# Reshaping an antibody interface against a DUF4180 domain-containing protein

On this DUF4180 domain-containing protein, the antibody Fv covers two helical stretches and the loops that follow them. The surface combines aromatic side chains, glycines that leave the backbone exposed, and several charged groups. All structures and binding effects described here are computed predictions, not measurements.

Target: MPDVVRTRHGATVLMCAEDGPPITDEQSAVDLIGTLWGQDVRWLVLPVARLSEDFLVLRTRVAGAVVQKFQQYGFAVAVVGDITEQVAASTALRDFVYESNRGRQLWFVADEAELDARLSAAA

Starting Fv: VH: EVQLVQSGAEVKKPGSSVKVSCKASGGTSRYTIFSWVRQAPGQGLEWMGGIFAKNGKTNYAQKFQGRVTITADESTSTAYMELSSLRSEDTAVYYCARGELSPEPFDSISWGQGTLVTVSS VL: NFMLTQPHSVSESPGKTVTISCTRSSGRPFSNNLYWYQQRPGSAPTTVIYRASERSSGVPDRFSGSIDSSSNSASLTISGLKTEDEADYYCQSIGFRRARWVFGGGTKLTVL

Predicted starting complex, target first:
Amino acid sequence: MPDVVRTRHGATVLMCAEDGPPITDEQSAVDLIGTLWGQDVRWLVLPVARLSEDFLVLRTRVAGAVVQKFQQYGFAVAVVGDITEQVAASTALRDFVYESNRGRQLWFVADEAELDARLSAAA
Amino acid sequence: EVQLVQSGAEVKKPGSSVKVSCKASGGTSRYTIFSWVRQAPGQGLEWMGGIFAKNGKTNYAQKFQGRVTITADESTSTAYMELSSLRSEDTAVYYCARGELSPEPFDSISWGQGTLVTVSS
Amino acid sequence: NFMLTQPHSVSESPGKTVTISCTRSSGRPFSNNLYWYQQRPGSAPTTVIYRASERSSGVPDRFSGSIDSSSNSASLTISGLKTEDEADYYCQSIGFRRARWVFGGGTKLTVL
């Protein structure tokens, strides 16, 4: 399935497909960014399956590097999917998810309904 | 250091088209963007549009939408700008400019030497 | 959708300091997506400042760029003016998400 640009709650978002190229590092993030030049996308919606396993393992620093790269180009990121097991297994990840969800740059949401609720509230 | 070398000056009749080339000496990267900017005699700089070299995605200024076509040939590191239905007010120096998306946004921009296009009957 | 406004001309004596302003007509404050170009008569523009305050390679450190959020303006400052600094100077805003390039009208600097 291709990645698709949509307007949701007044925001232009990129809905990333699960089966696209994995986002594993800064380079893969910039590859995605390059496809969005001039499209006025504000949010990148990334299913958990699109991310490397290491993204949710904070000591690898993959999440930090990838998210910072998107932020440099003015993108906010929403990670969509069930991460209950990973959060239960790591206090560091739990705290990171909690603090991230309090901001406007990075969200972890369980599904698209939660995504839409946050986009609507942020509008 | 990347140098941008443009094709030579052209004299055109009203109603015709012109195609200007811009070659990036030293090549392009997968993140290179070319833009085209013109400057009429005694006037300021006016953006016409640009192209993302890797995938050919273009963005045009509204004023030129429908008359301008920007293309790129990654194998030769060359961008092209074609302006159709020429009028005397299209007489200008046409510049290409090159920027990079990576590793950081809003990196320094290189300019070509310019190509004078004169439209006269 | 905005305009960038520059003074038409500025002049100053050799050795002095000049500041060229660039004011955004409306909207959000400037970010680091601002450029300054120098264009000598008969020549192509060259980049002097990128990312609002970073000098391009080979640009003397007497050239500096800054942003003033309170007045939604940017400035190019040239200290120790030399006669070779006489040129037209353009500010420009670039967008990644909106690919549009917006130029100021240009400022002619005369060094007397």

Numbering is sequential along each chain. Binder residues carry the label VH or VL, and unlabelled residues belong to the target.

At the start, VH Ile33, VH Phe52, VH Asn59, VL Phe96 and VL Ala99 surround the target's Trp37. CDR-H3 lies along Lys69, Gln72 and Tyr73, while VL Arg97 and VL Arg98 form salt bridges with Asp40. Each design is made from, and compared with, the best so far, called the parent sequence.

## VH P105G

VH Pro105 in CDR-H3 rests against Gln72 and Tyr73. Swapping it for glycine is predicted to destabilize the complex greatly. Glycine only grazes Tyr73, and the backbone hydrogen bond from VH Leu101 to Tyr73 disappears. Proline probably supplies both a packing surface and a restraint on the loop's shape.

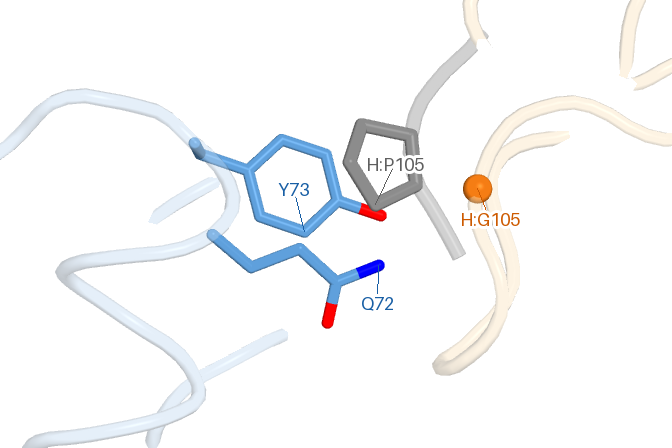
VH P105G beside target Gln72 and Tyr73, with the old side chain gray, the new one orange and target residues blue. Each close-up shows one of several predicted models, with close polar atoms joined by dashes; the description keeps to bonds found in a majority of the models.

## VH I33L/P105L

Leucine replaces both VH Ile33, which touches Trp37 from CDR-H1, and VH Pro105, which touches Gln72 and Tyr73. Predicted affinity falls sharply. The leucines still reach Trp37 and Tyr73 respectively, but the Gln72 contact and the VH Leu101 hydrogen bond are lost, and VH Asn59 leaves Trp37. Hydrophobic bulk may be no substitute for proline's ring, although either swap could contribute.

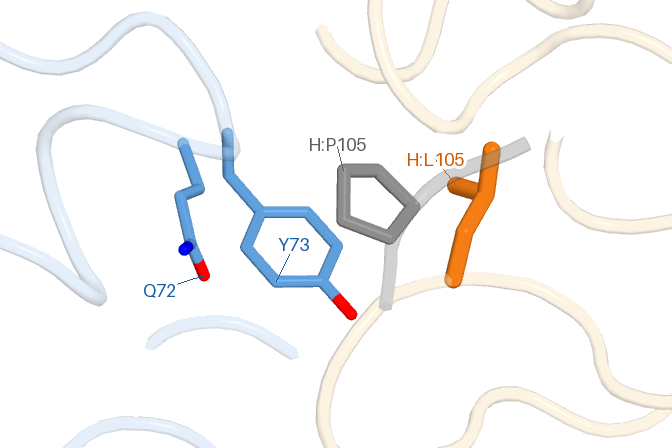
VH P105L beside target Gln72 and Tyr73.

## VL F96T

VL Phe96 in CDR-L3 contacts the target's Ile33, Leu36, Trp37, Tyr73 and Phe75, and its backbone bonds to that of Gly38. Threonine here leaves predicted binding about the same. It makes no lasting contact, but VH Leu101 now packs against target Ile33 and Tyr73, which may compensate. The parent sequence is kept.

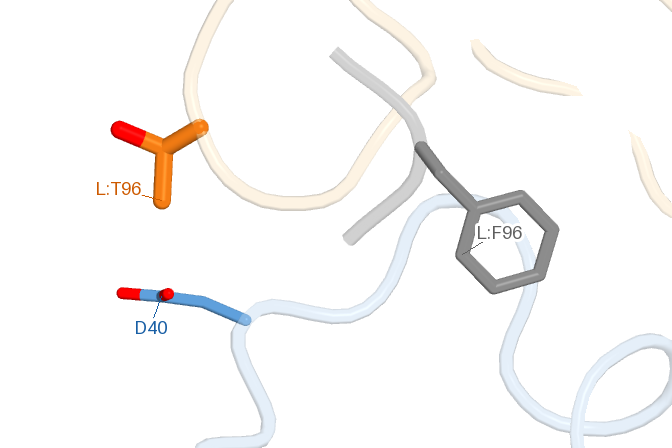
VL F96T near target Asp40, with the old binder laid onto the new pose.

## VH T58V

VH Thr58 in CDR-H2, which just brushes Trp37, becomes the similarly shaped valine. The swap is expected neither to help nor to hurt, and is not kept. Valine has no persistent target contact, suggesting that this side chain matters little to the interface.

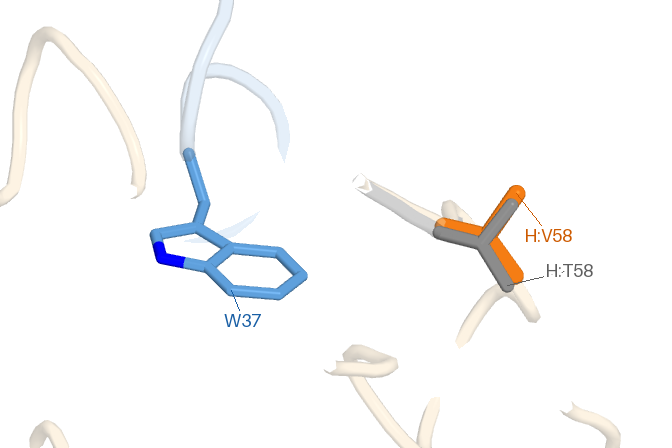
VH T58V near target Trp37.

## VL A99L

VL Ala99 in CDR-L3 sits against Trp37, and leucine enlarges it. This design is predicted to bind far worse. Leucine still meets Trp37, but VL Phe96 loses its packing with target Ile33, Leu36 and Trp37. The extra bulk may disturb how the loop sits, since losing those contacts was tolerated in VL F96T.

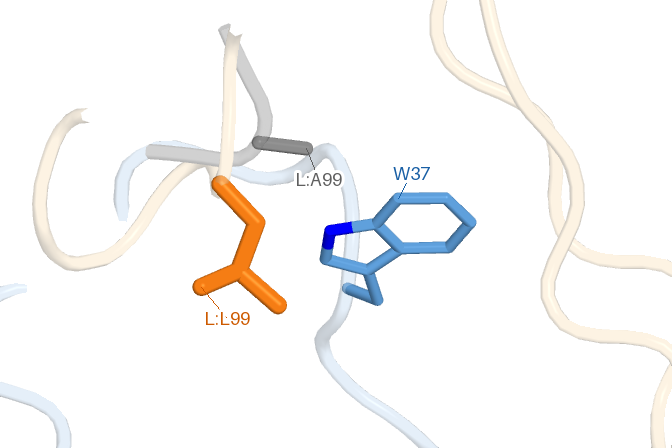
VL A99L beside target Trp37, with the old binder laid onto the new pose.

## VH P105G/VL A99G

Glycines replace VH Pro105, against Gln72 and Tyr73, and VL Ala99, against Trp37. The pair is predicted to diminish binding. VH Gly105 and VH Ser102 form backbone hydrogen bonds to Tyr73 while VH Leu101 loses its own, and VL Gly99 only skims Trp37 and Gly38. The new bonds may explain why the penalty is milder than for VH P105G alone.

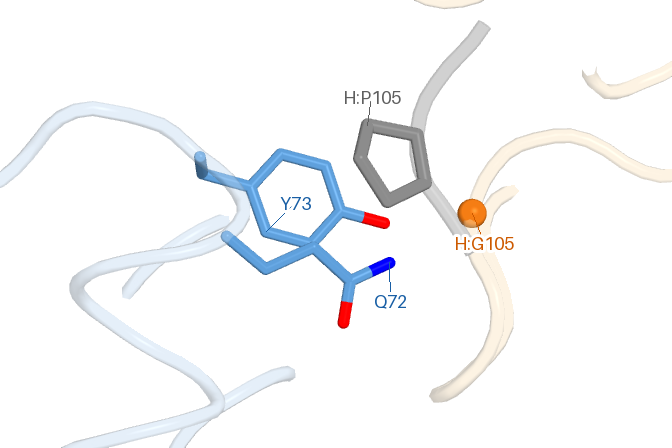
VH P105G in the double swap, with target Gln72 and Tyr73.

## VH I33M/F52H

VH Ile33, on Trp37, becomes methionine, and VH Phe52, which covers Gly34 and Trp37 from CDR-H2, becomes histidine. Together they are expected to hurt badly. Both still touch Trp37, and histidine bonds to the Gly34 backbone, but VH Tyr31 loses its hydrogen bonds to Gln27 and Asp31 and its packing against Val30. Those losses plausibly outweigh the gains, though neither swap can be singled out.

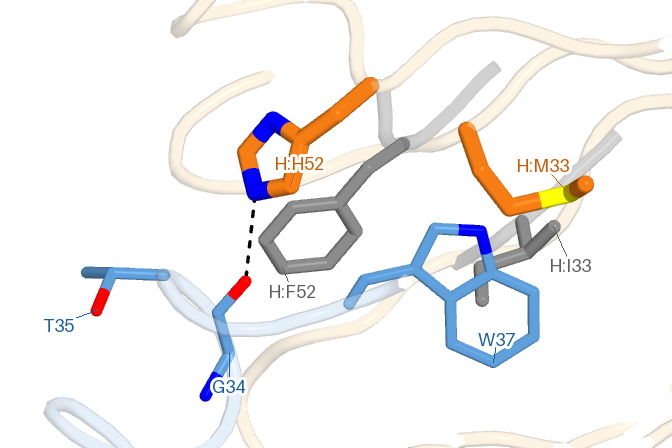
VH I33M/F52H with target Gly34, Thr35 and Trp37.

## VH P105N

Polar asparagine takes the place of VH Pro105 beside Gln72 and Tyr73. Predicted affinity falls. Asparagine finds no stable partner, and two backbone hydrogen bonds vanish, from VH Leu101 to Tyr73 and from VH Pro103 to Lys69. Again, proline appears to position its neighbours in the loop.

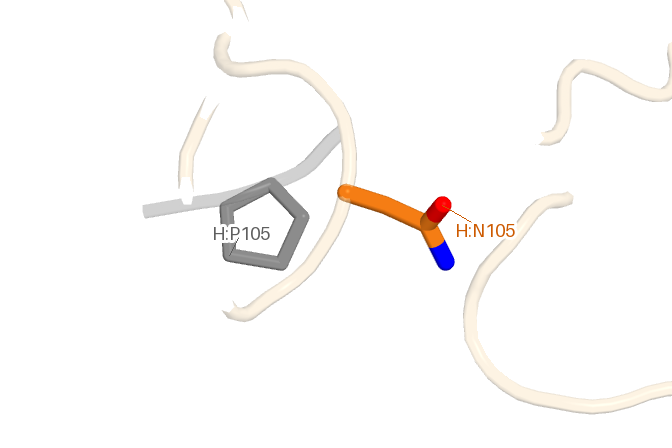
VH P105N with the old binder laid onto the new pose and no target residue close enough to draw.

## VH N55Y/L101M

VH Asn55 in CDR-H2, in faint contact with Gly34 and Thr35, becomes tyrosine. VH Leu101, whose backbone bonds to Tyr73, becomes methionine. The combination is predicted to stabilize the complex and becomes the parent sequence.

Tyrosine packs against Gly34 and Thr35, methionine preserves the backbone bond, and VH Lys57 now reaches Trp37. A glycine leaves room on a helix surface for a flat ring, so tyrosine is a plausible contributor, but the two swaps are not tested separately.

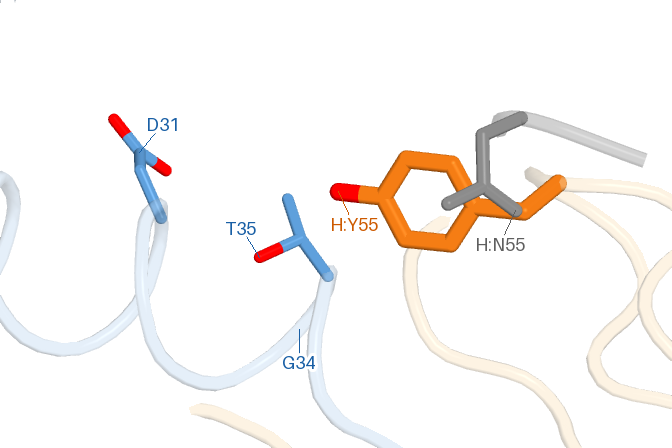
VH N55Y with target Asp31, Gly34 and Thr35.

## VL N33F

VL Asn33 in CDR-L1 has no regular contact with the target. With phenylalanine in its place, predicted affinity is essentially unchanged, and the swap is not kept. The ring reaches Tyr73, and VH Met101 gains packing against target Ile33, Gly34 and Tyr73. The contacts do not explain why this brings no benefit.

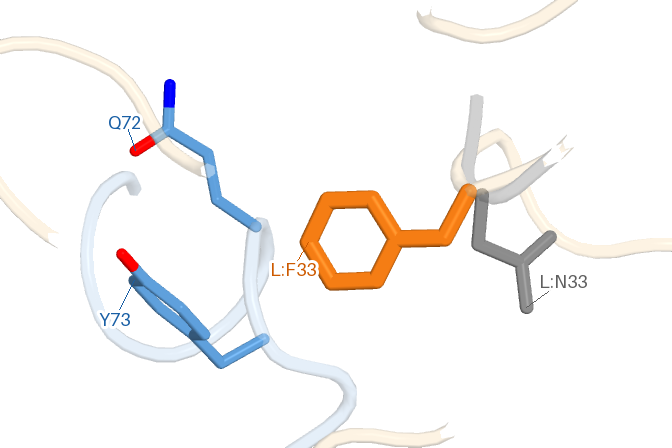
VL N33F beside target Gln72 and Tyr73.

## VL N32D

Neighbouring VL Asn32, also without a lasting target contact, becomes aspartate. The design is predicted to bind about as well as the parent sequence, which stays. Aspartate likewise finds no partner, so its charge is probably too distant to matter.

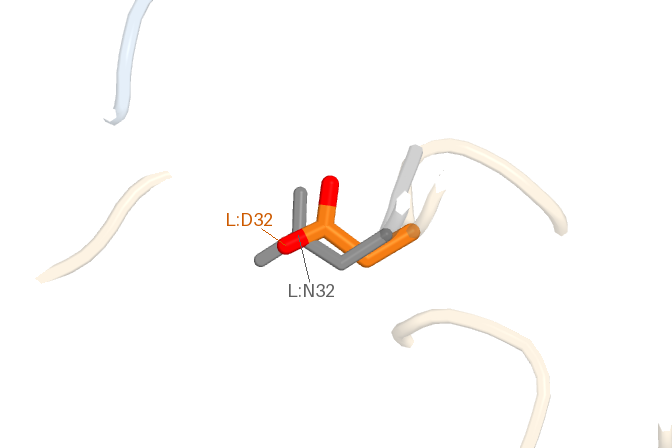
VL N32D, with no target residue close enough to draw.

## VH P103V/VL A99Y

Valine replaces VH Pro103 in CDR-H3, whose backbone bonds to Lys69 and Tyr73 in this parent sequence. Tyrosine replaces VL Ala99 against Trp37. These swaps are predicted to destabilize the complex.

Valine keeps the Lys69 bond and touches Glu26, and tyrosine packs against Trp37. However, VH Lys57 leaves Trp37, and the hydrogen bonds from VH Met101 to Tyr73 and VH Glu104 to Gln72 are lost. Crowding at VL position 99 would agree with VL A99L, although valine may share responsibility.

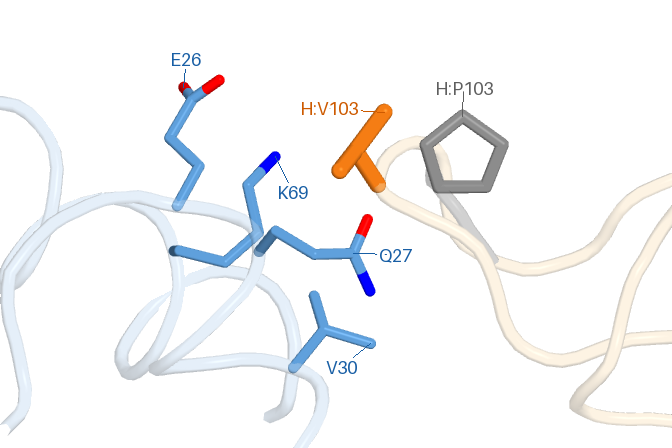
VH P103V with target Glu26, Gln27, Val30 and Lys69.

## VH K57L

VH Lys57 in CDR-H2 leans on Trp37 without forming a salt bridge to the target. Swapping it for leucine is predicted to boost binding, and this design becomes the parent sequence. Leucine contacts both Thr35 and Trp37, and VH Tyr31 gains a hydrogen bond to Gln27. A branched hydrocarbon probably suits this patch because it packs without the cost of drawing a charge away from water.

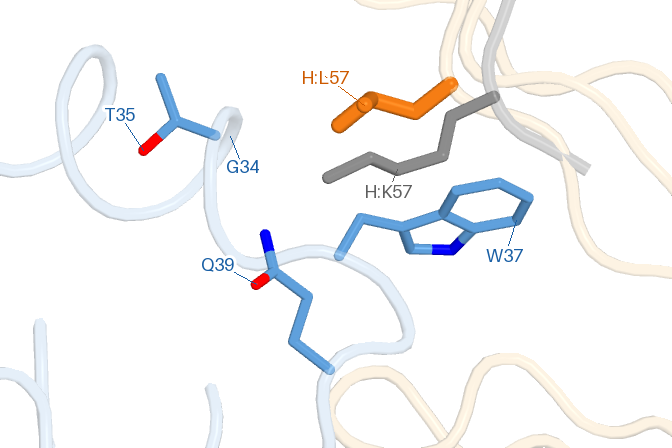
VH K57L with target Gly34, Thr35, Trp37 and Gln39.

## VH T32V/P105G

VH Thr32 in CDR-H1, which lacks a steady target partner, becomes valine, while VH Pro105, on Gln72 and Tyr73, becomes glycine. Predicted affinity falls steeply. Valine stays out of contact, glycine hardly reaches Tyr73, and VH Met101 and VH Glu104 lose their hydrogen bonds to Tyr73 and Gln72. The resemblance to VH P105G alone points to glycine as the likely cause.

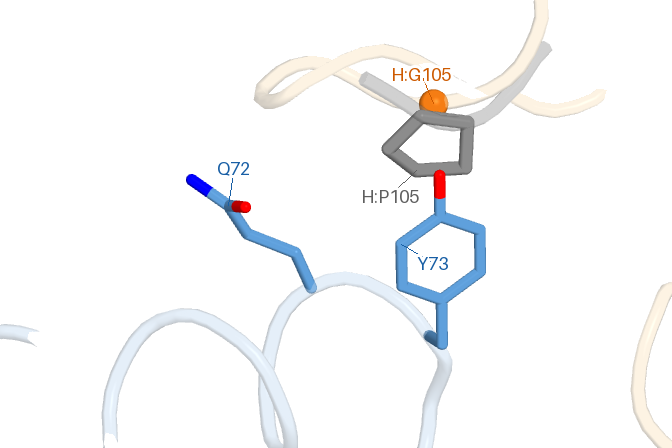
VH P105G next to target Gln72 and Tyr73.

## VH P103T

VH Pro103, bonded through its backbone to Lys69, becomes threonine. Predicted binding holds steady, and the parent sequence stays. Threonine retains the bond and touches Val30, while VH Tyr31 loses contact with Val30 and its bond to Gln27. Gains and losses may cancel, and the Lys69 bond evidently does not require proline.

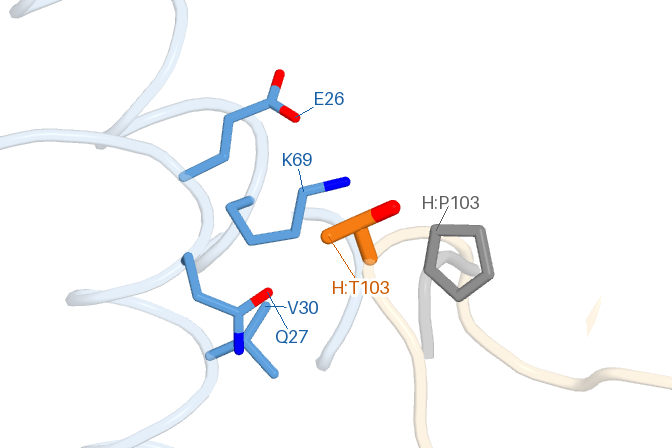
VH P103T with target Glu26, Gln27, Val30 and Lys69.

## VL A99G

Glycine removes the methyl group that VL Ala99 presents to Trp37. The swap is expected to make little difference and is not carried forward. Only light contact with Trp37 and Gly38 remains. Set beside the leucine and tyrosine designs, this suggests that staying small matters more here than the packing alanine provides.

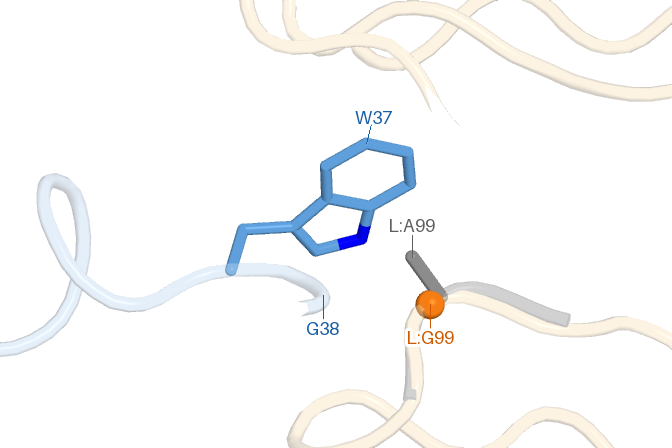
VL A99G beside target Trp37 and Gly38.

## VH F52L

VH Phe52, lying over Gly34 and Trp37, becomes leucine. Predicted affinity is about level, so the parent sequence is retained. Leucine keeps both contacts, and VH Met101 also reaches Gly34. A nonpolar side chain seems sufficient here, even without an aromatic ring.

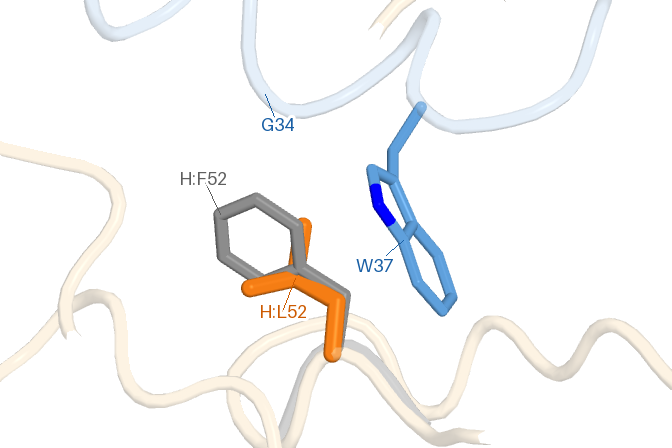
VH F52L beside target Gly34 and Trp37.

## VH N55Y/K57L/L101M and what the target wants

The best design overall carries VH N55Y/K57L/L101M with VL unchanged, and is predicted to bind far better than the starting Fv.

Final Fv: VH: EVQLVQSGAEVKKPGSSVKVSCKASGGTSRYTIFSWVRQAPGQGLEWMGGIFAKYGLTNYAQKFQGRVTITADESTSTAYMELSSLRSEDTAVYYCARGEMSPEPFDSISWGQGTLVTVSS VL: NFMLTQPHSVSESPGKTVTISCTRSSGRPFSNNLYWYQQRPGSAPTTVIYRASERSSGVPDRFSGSIDSSSNSASLTISGLKTEDEADYYCQSIGFRRARWVFGGGTKLTVL

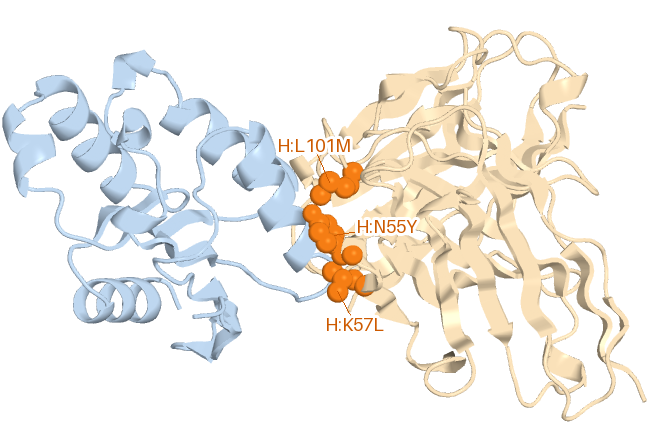
The final complex, with the target pale blue, the binder pale orange and the side chains of VH N55Y/K57L/L101M as orange spheres.

The predictions favor broad, largely nonpolar cover over Gly34, Thr35 and Trp37. That means leucine at VH 57, phenylalanine or leucine at VH 52, and the retained VH Ile33. Tyrosine at VH 55 extends this cover and bonds to the Asp31 backbone, though its benefit is seen only together with VH Met101.

Along Lys69, Gln72 and Tyr73, they favor proline at VH 105, backbone hydrogen bonds from VH 101 and VH 103, and a salt bridge from VH Glu104 to Lys69. Elsewhere, VH Tyr31 bonds to Gln27 and Asp31, and VL Arg97 and VL Arg98 pair with Asp40. None of these polar side chains is tested by a swap.

The predictions argue against replacing VH Pro105, placing a bulky residue at VL 99, or making the paired swap VH I33M/F52H. They also caution against judging by contacts alone, since adding a ring at VL 33 and removing one at VL 96 both leave predicted affinity about the same.